Side-chain edits in a minibinder against a TonB-dependent receptor plug domain

A tyrosine on a strand of the target, close to a valine and an arginine, marks the site on this bacterial TonB-dependent receptor plug domain-containing protein. The binder is a helical minibinder of 65 residues. All structures and effects described here come from prediction, and real binding may differ.

Target sequence: MITAEEIQSIQAATAFDAVQRLRPEFLRRGRVNVRDDTQALPVVYVDDVRYGGVDELKGIRASQVISIRYLNGADATTRYGTGHTGGALLVTTSASSTQGVESGPIRD

Starting binder sequence: VTIDEVERKLERFADGNSPEVRTMLFIIRLLKRRERRGPDAEFDRDARKLLRKYNRRIDELEAAQ

This is the structural model for those sequences.
């Protein structure tokens, strides 16, 4: 897991830059030959929204990131379902820090 | 609820100096950027869930004013 403290210490500009400098192994393809390159790399989630592939990290400003967690293919599949053989990168932002309260679904 | 509708609601909260509102607006703008890259059913499903949560939260914030 990459923390906001680690990202700040290297003064990364984007989430991609932070991952590349702190955890470059998260950006490598899996060891097995995979016919579909998107399955060989992690799927990027921002606050539980499937955002895209690893290239999309370049659009995420590092100053907004609280943490980046890697899930391997098994854990990602358990959490998000099929299509995650390359795992997942879970980007948690400042908005997620207010997520501790799921108010009741009392909407009309 | 659409990304644009929730964005407009968040922008109407004055200047967005509240950390919560600023962060929600940041996320909405990320979703808007992703939406522009074309249709994706999984993104749409996840985004709809987040948009409903944000819309509900905005209603709470409006009622508290």
């Amino acid at each position: 897991m990459i923390t906001a403290e680690e990202i700040q210490s290297i003064q990364a500009a984007t989430a991609f830059d932070a991952v590349q400098r702190l955890r470059p192994e998260f950006l490598r393809r899996g060891r097995v030959n995979v016919r579909d390159d998107t399955q060989a790399l992690p799927v990027v989630y921002v606050d539980d929204v499937r955002y895209g592939g690893v290239d999309e990290l370049k659009g995420i400003r590092a100053s907004q990131v609280i943490s980046i967690r890697y899930l391997n293919g098994a854990d990602a599949t358990t959490r998000y379902g099929t299509g995650h053989t390359g795992g997942a990168l879970l980007v948690t932002t400042s908005a997620s820090s207010t997520q501790g309260v799921e108010s009741g679904p009392i909407r009309d | 609820v659409t990304i644009d509708e929730v964005e407009r609601k968040l922008e109407r909260f004055a200047d967005g100096n509240s950390p919560e509102v600023r962060t929600m607006l940041f996320i909405i703008r990320l979703l808007k950027r992703r939406e522009r890259r074309g249709p994706d059913a999984e993104f749409d499903r996840d985004a709809r869930k987040l948009l409903r949560k944000y819309n509900r939260r905005i209603d709470e914030l409006e009622a508290a004013q």

The binder's second helix runs past the target's Y51, with T23, F26 and I27 meeting the target's S94 and A95, Q64, and T93, respectively. Its third helix covers the target's V49 and R50. Each step edits the best design so far and is compared with it.

Step 1, I27→T/L30→V/R34→N/E42→M, is predicted to weaken binding. Originally, the binder's I27 rests on the target's T93, L30 and R34 both pack against and hydrogen-bond with the target's Y51, and E42 forms a salt bridge with the target's R50. The variant cannot be placed reliably. Shorter side chains and the lost charge pair are plausible causes, but the edits cannot be separated.

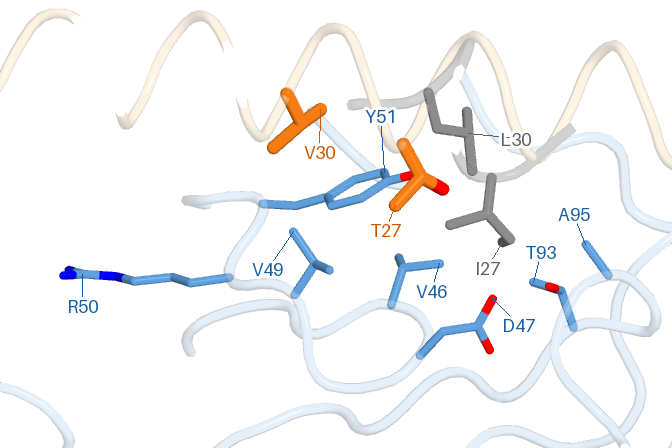
I27→T/L30→V near the target's V49, Y51 and T93, with old side chains gray, new ones orange and target residues blue. These views use one predicted model apiece and draw its polar contacts as dashes; the discussion ignores those that don't recur across predictions.

In step 2, T23→D/F26→W/G38→D/E42→I is expected to hurt. The edits replace the binder residues lying against the target's S94, A95 and Q64, alter a loop glycine with no steady contact, and remove the acid facing the target's R50. No dependable complex emerges, so the responsible edit is unknown.

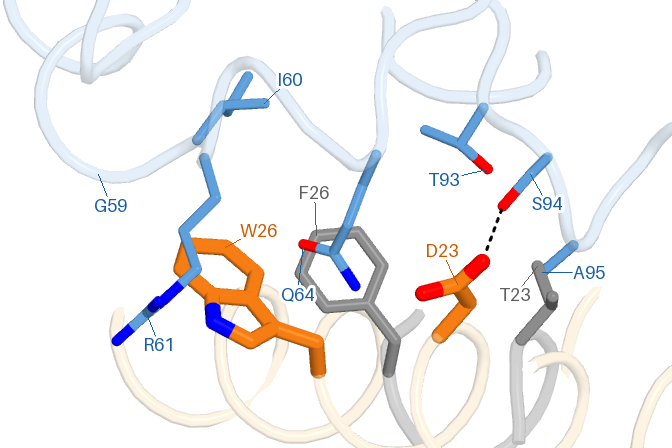
F26→W/T23→D beside the target's R61, Q64, S94 and A95.

Step 3 makes R34→L/D46→R, which is predicted to diminish binding. The binder's R34 and D46 hydrogen-bond to the target's backbone at Y51 and R50, and the variant has no clear binding position. Leucine has no polar side-chain group, and arginine at 46 brings positive charge toward the target's R50; either could explain the loss.

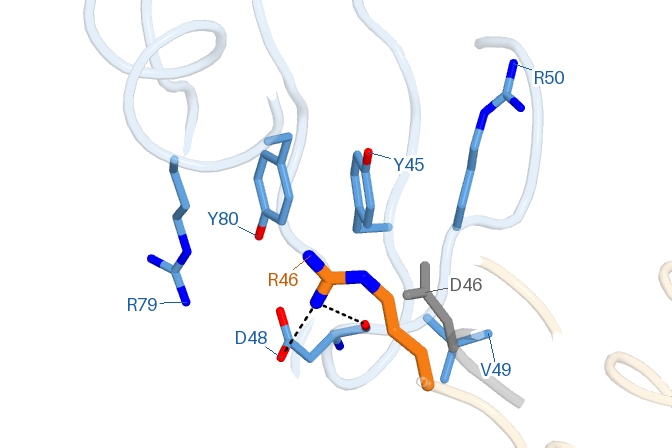
D46→R near the target's D48, V49 and R50.

Step 4 tests T23→D alone, and it is predicted to strengthen binding. The threonine on the second helix packs against the target's S94 and A95. Aspartate keeps the A95 contact and hydrogen-bonds to S94, which probably outweighs the loss of the bond from the binder's R33 to the target's G59 backbone. The edit is carried forward, and its success suggests that the trouble in step 2 involves the accompanying edits.

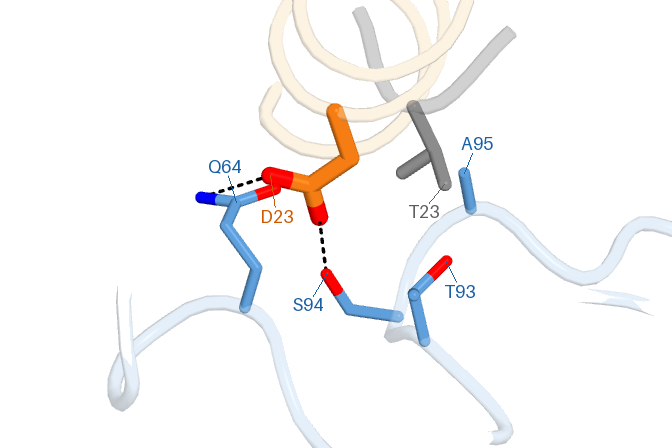
T23→D beside the target's Q64, S94 and A95.

L31→M, in step 5, is expected to hurt badly. The binder's leucine sits against the target's V49, whereas the methionine variant finds no reliable placement. In this design, a branched side chain may fit the valine better than a flexible one.

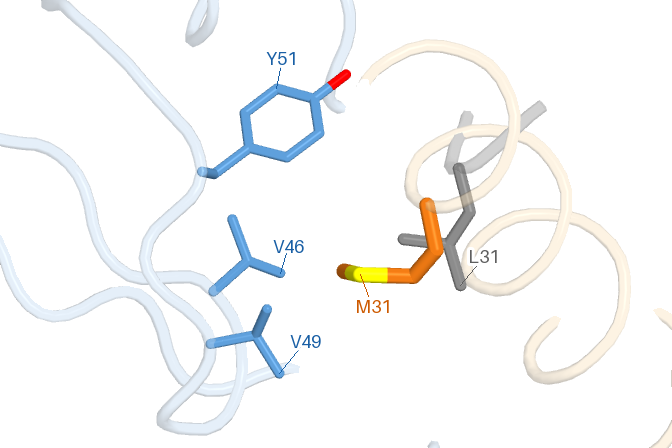
L31→M near the target's V46, V49 and Y51.

With I27→H/R33→K in step 6, predicted binding weakens sharply. The binder's I27 lies on the target's T93 and A95, while R33 only grazes the target's Y51 and G59. The new arrangement is uncertain. A bulky polar ring may not fit the space at 27, although the lysine could also contribute.

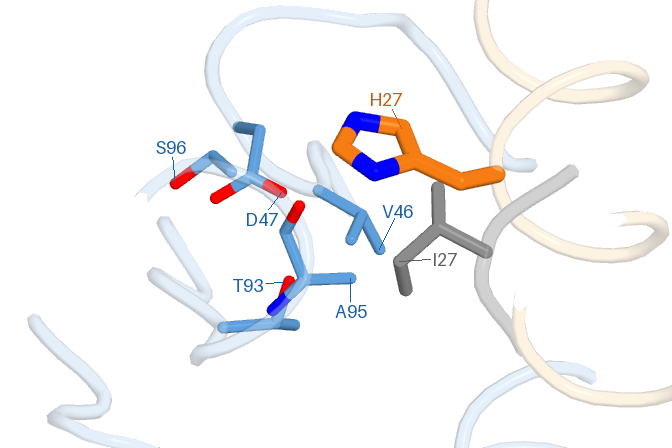
I27→H near the target's D47, T93 and A95.

Step 7, I27→V/R34→N/R37→Q/D46→E, is predicted to diminish binding greatly and yields no trustworthy complex. Besides trimming residue 27, it shortens the binder side chain that bonds to the target's Y51, removes R37's charge pairing with the target's E56, and lengthens the acid that reaches the R50 backbone. Disturbing these polar contacts together is a likely cause.

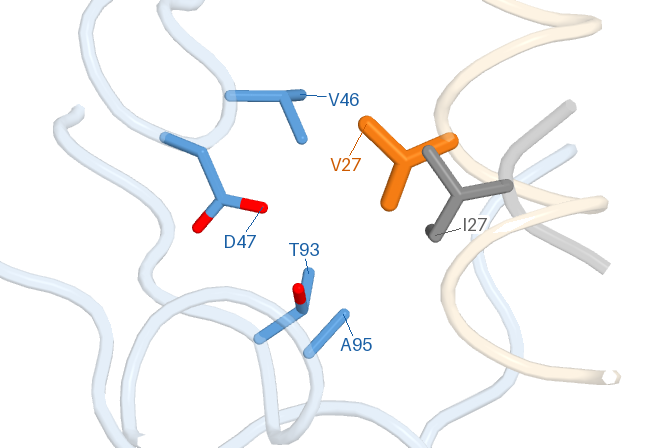
I27→V near the target's V46, T93 and A95.

In step 8, E42→R/Y54→F is expected to leave binding about the same. On the third helix, arginine gives up the salt bridge to the target's R50 but still lies against it and hydrogen-bonds to the target's Y80 backbone. Residue 54 moves from brushing the target's A95 to packing on Q99. Contacts also shift along the second helix, and gains may offset losses. Neither edit is kept.

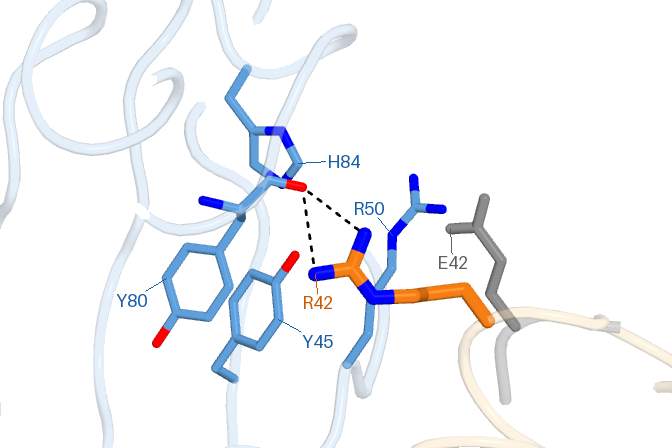
E42→R near the target's R50 and Y80.

Step 9 introduces E20→S/F26→Y/L31→M/L50→Q and is predicted to boost binding. The binder's Y26 keeps the phenylalanine's contact with the target's Q64, packs on R61, and hydrogen-bonds to the backbone of G59 and R61, as its added hydroxyl allows. S20 meets the target's T98, where glutamate had no steady contact, and Q50 stays on the target's V49. M31 leaves V49 and only skims Y51. Elsewhere, the binder's R34 pairs with the target's E56 and F43 reaches Y51, while L30 loses its backbone bond.

The tyrosine is a plausible source of the gain, though it is not tested alone. The contacts do not explain why methionine is tolerated here but not in step 5. All four edits are carried forward.

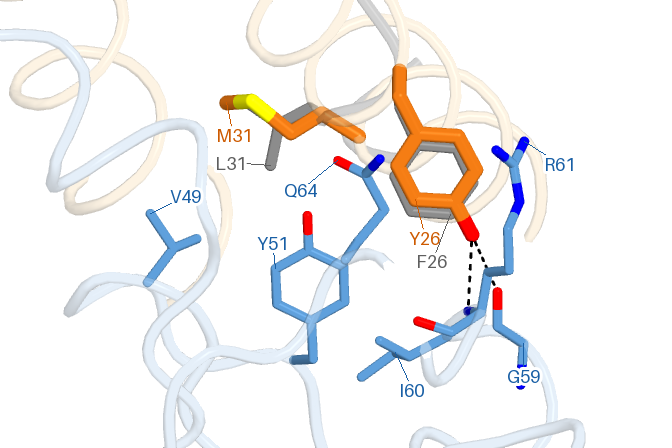
F26→Y/L31→M near the target's V49, Y51, G59, R61 and Q64.

For step 10, D23→H/L30→V/M31→I/Q50→R is expected to hurt severely, and the binder's position becomes uncertain. The edits remove the aspartate that now hydrogen-bonds to the target's Q64 and S94, and alter side chains facing the target's Y51 and V49. Valine and isoleucine also branch close to the backbone, which may suit the helix less well.

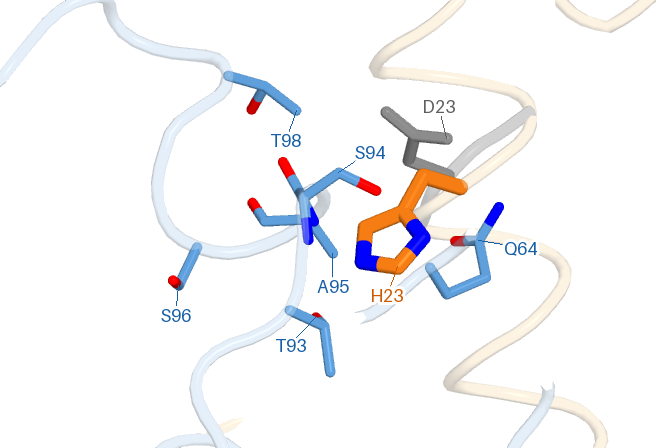
D23→H near the target's Q64, S94 and A95, with the variant laid onto the earlier design's pose.

Step 11, V1→P/P19→Q/I27→V/E60→R, is expected to help. The binder's residues 1 and 19 have no steady target contact before or after, and R60 only brushes the target's Q99. V27 keeps the target's T93 but releases A95. The binder's L30, R33 and Q50 gain hydrogen bonds to the target's backbone at Y51, G59 and D47, while D23 loses its hydrogen bonds and R34 its salt bridge. A smaller residue at 27, or the removal of proline from the second helix, may let the binder settle differently. All four edits are retained.

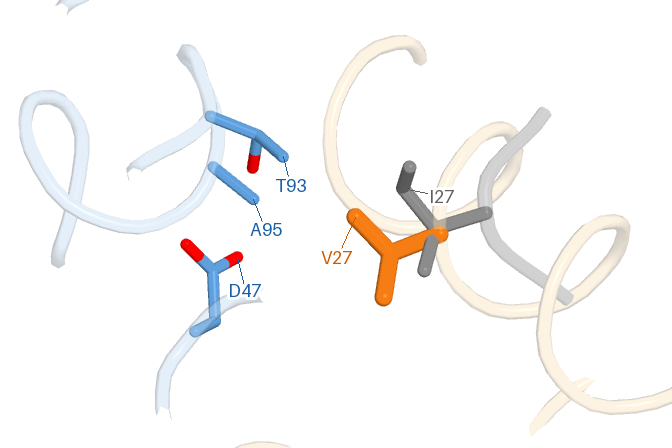
I27→V beside the target's D47, T93 and A95.

D23→I/Y26→N/R29→E/F43→D, in step 12, is predicted to weaken binding greatly. It takes away the binder's aromatic rings on the target's R61 and Q64 and on V49, and replaces the aspartate at S94 and A95; R29 has no steady contact to lose. No reliable complex results, perhaps because small polar groups cannot cover the same surface as the rings.

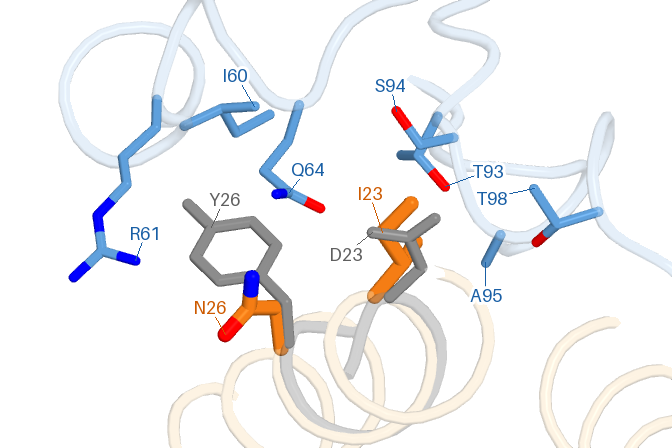
D23→I/Y26→N near the target's R61, Q64 and S94, with the variant laid onto the earlier design's pose.

Step 13 makes L30→Y/R34→D/D46→N/R57→N, and predicted binding diminishes steeply, with no convincing placement. The binder's L30 fits against the target's Y51 and I60, where tyrosine may be too large. Aspartate at 34 replaces a Y51 partner and puts negative charge near the target's E56. The other edits alter the bond to the R50 backbone and shorten a residue reaching the target's A95, T98 and Q99.

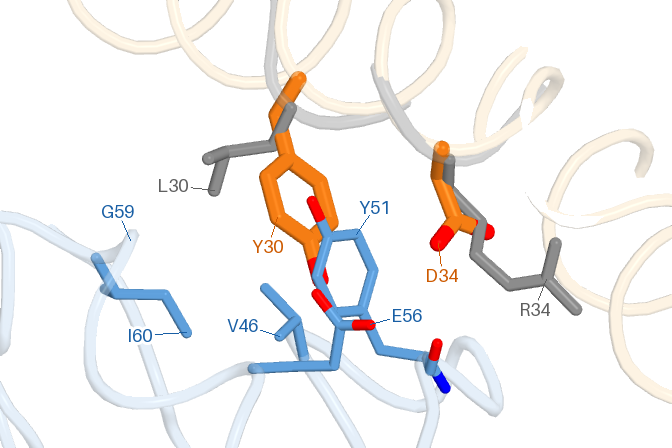
L30→Y/R34→D near the target's Y51, E56 and I60, with the variant laid onto the earlier design's pose.

In step 14, G16→N/S20→M/D46→S/R57→H is predicted to make little difference. The binder's S46 preserves both the packing on the target's V49 and the bond to the R50 backbone, suggesting that a negative charge is not essential there. M20 lies more fully on the target's T98, and residue 16 remains out of contact. H57 loses the arginine's contacts and Q50 its bond to the target's D47, but the binder's M24 and Y54 meet the target's Q99, possibly compensating. The edits are not kept.

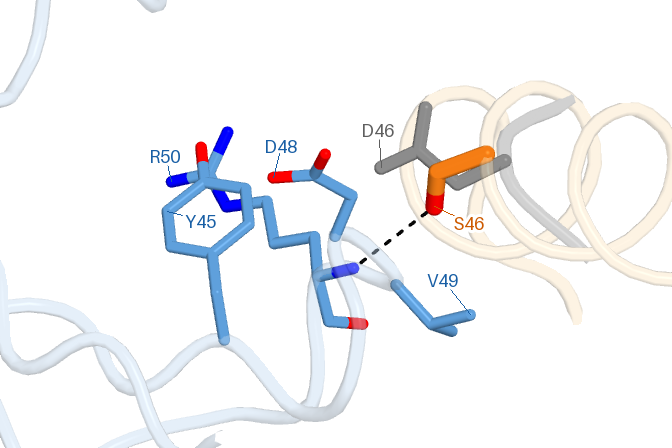
D46→S beside the target's V49 and R50.

Step 15, K9→R/E42→D, is predicted to strengthen binding. Residue 9, on the binder's first helix, has no steady target contact in either form. In the best design so far, E42 merely rests against the target's R50, whereas D42 also forms a salt bridge. The shorter acid probably positions its charge better, although an indirect effect of R9 is possible. Both edits are carried forward.

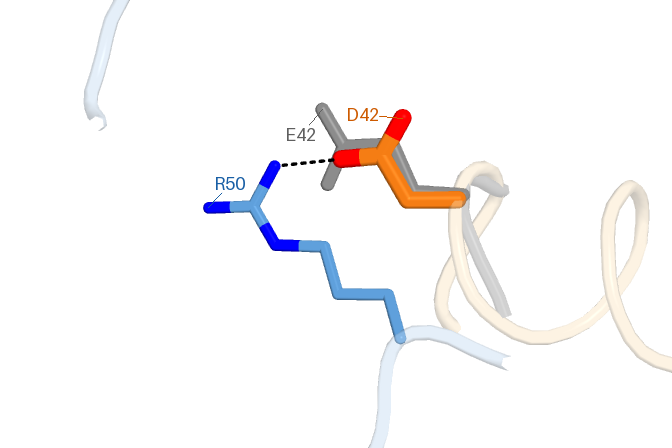
E42→D beside the target's R50.

The single edit of step 16, D46→I, is expected to hurt greatly. The binder's aspartate touches the target's V49 and bonds to the R50 backbone; with isoleucine, the complex is no longer well defined. Since serine keeps that bond and isoleucine's side chain cannot, a small hydrogen-bonding group seems to matter more than added hydrophobic surface.

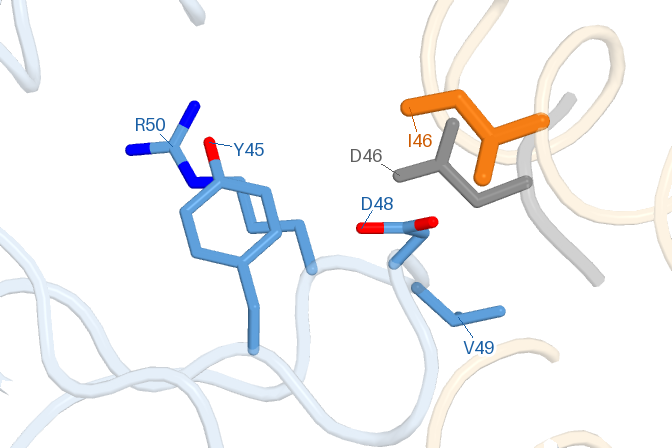
D46→I near the target's Y45, V49 and R50.

V27→S, in step 17, leaves predicted binding essentially unchanged. Serine gives up valine's packing on the target's T93 and only grazes D47, Y51 and A95. The backbone bond to Y51 passes from the binder's L30 to M31, R34 regains the target's E56, F43 reaches Y51, and Q50 loses its bond to D47. The interface apparently adjusts to a smaller residue here. Valine stays.

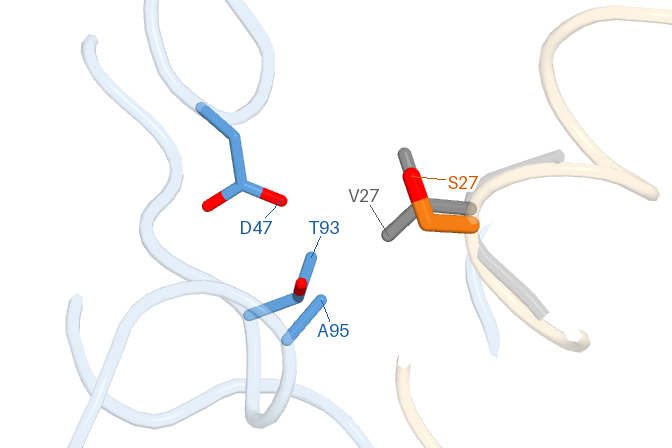
V27→S near the target's D47, T93 and A95.

Step 18, M31→E/F43→I/A47→S/K53→Y, is predicted to diminish binding markedly, and the variant has no dependable position. The binder's F43 packs on the target's V49, which M31 and A47 touch lightly, while K53 skims the target's E102. Losing the ring and adding polar groups around the valine may spoil this nonpolar patch.

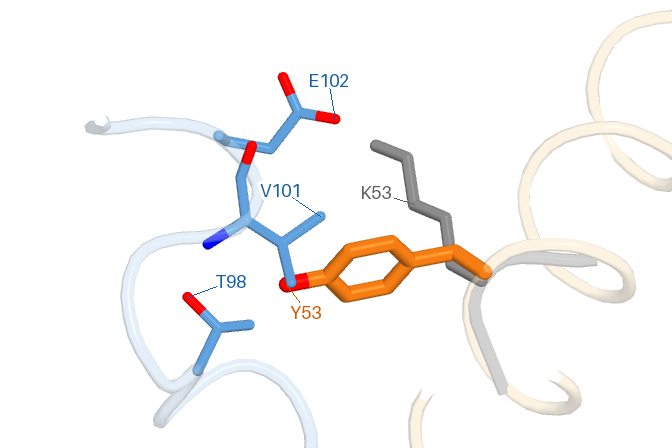
K53→Y near the target's T98, V101 and E102, with the variant laid onto the earlier design's pose.

In step 19, D23→M/V27→T/R37→Y/Q50→K is expected to hurt considerably. The edits replace the binder residues on the target's S94, A95 and T93, remove the charge that pairs with E56, and exchange the amide bonded to the D47 backbone. The binder cannot be placed with confidence. Because both valine and serine are tolerated at 27, the other edits are the likelier causes.

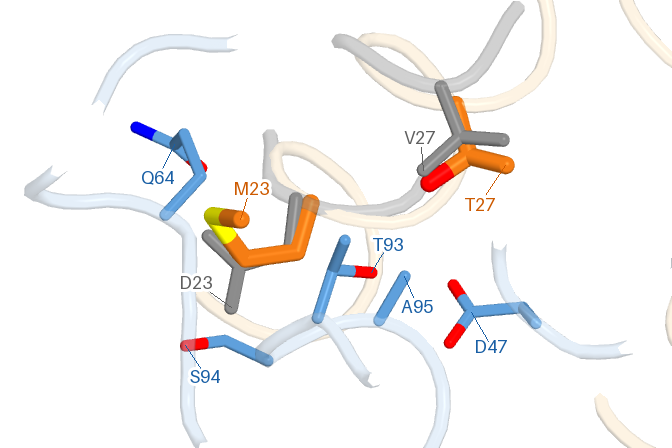
D23→M/V27→T near the target's Q64, T93, S94 and A95.

The best design overall comes from step 15 and carries the edits of steps 4, 9, 11 and 15. It is predicted to bind far more strongly than the starting design, with a confidently modelled interface.

Final binder sequence: PTIDEVERRLERFADGNSQSVRDMLYVIRLMKRRERRGPDADFDRDARKQLRKYNRRIDRLEAAQ

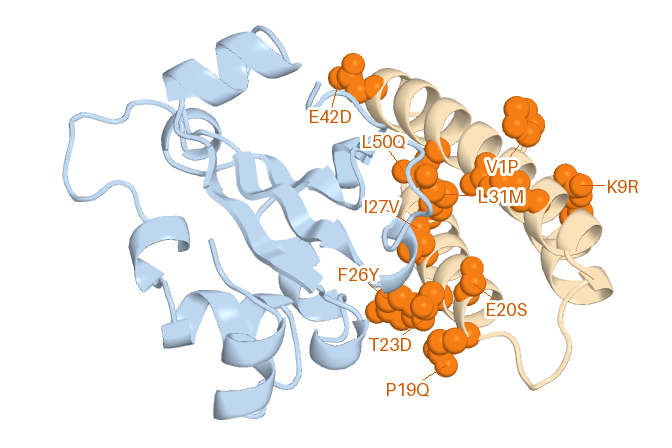
The final complex, with the target pale blue, the binder pale orange and side chains that differ from the start as orange spheres.

On the binder's second helix, the predictions favor leucine at 30 and arginine at 34 against the target's Y51, with arginines at 33 and 37 reaching the target's G59 backbone and E56. Support for these comes from contacts and combined edits. Aspartate is favored at 23 beside the target's S94 and A95, and tyrosine at 26 against R61 and Q64. Position 27, near the target's T93, accepts valine or serine. The binder's R29 remains close to the like-charged R61 of the target, a possible liability.

On the third helix, the predictions favor aspartate at 42 for the target's R50, phenylalanine at 43 and glutamine at 50 over V49, and a small hydrogen-bonding residue at 46, either aspartate or serine. The clearest edit to avoid is isoleucine at 46, and methionine at 31 is tolerated only alongside other changes. Combinations that replace R34, R37, L30 or F43, or that exchange D23 for a bulkier residue, are consistently predicted to weaken binding.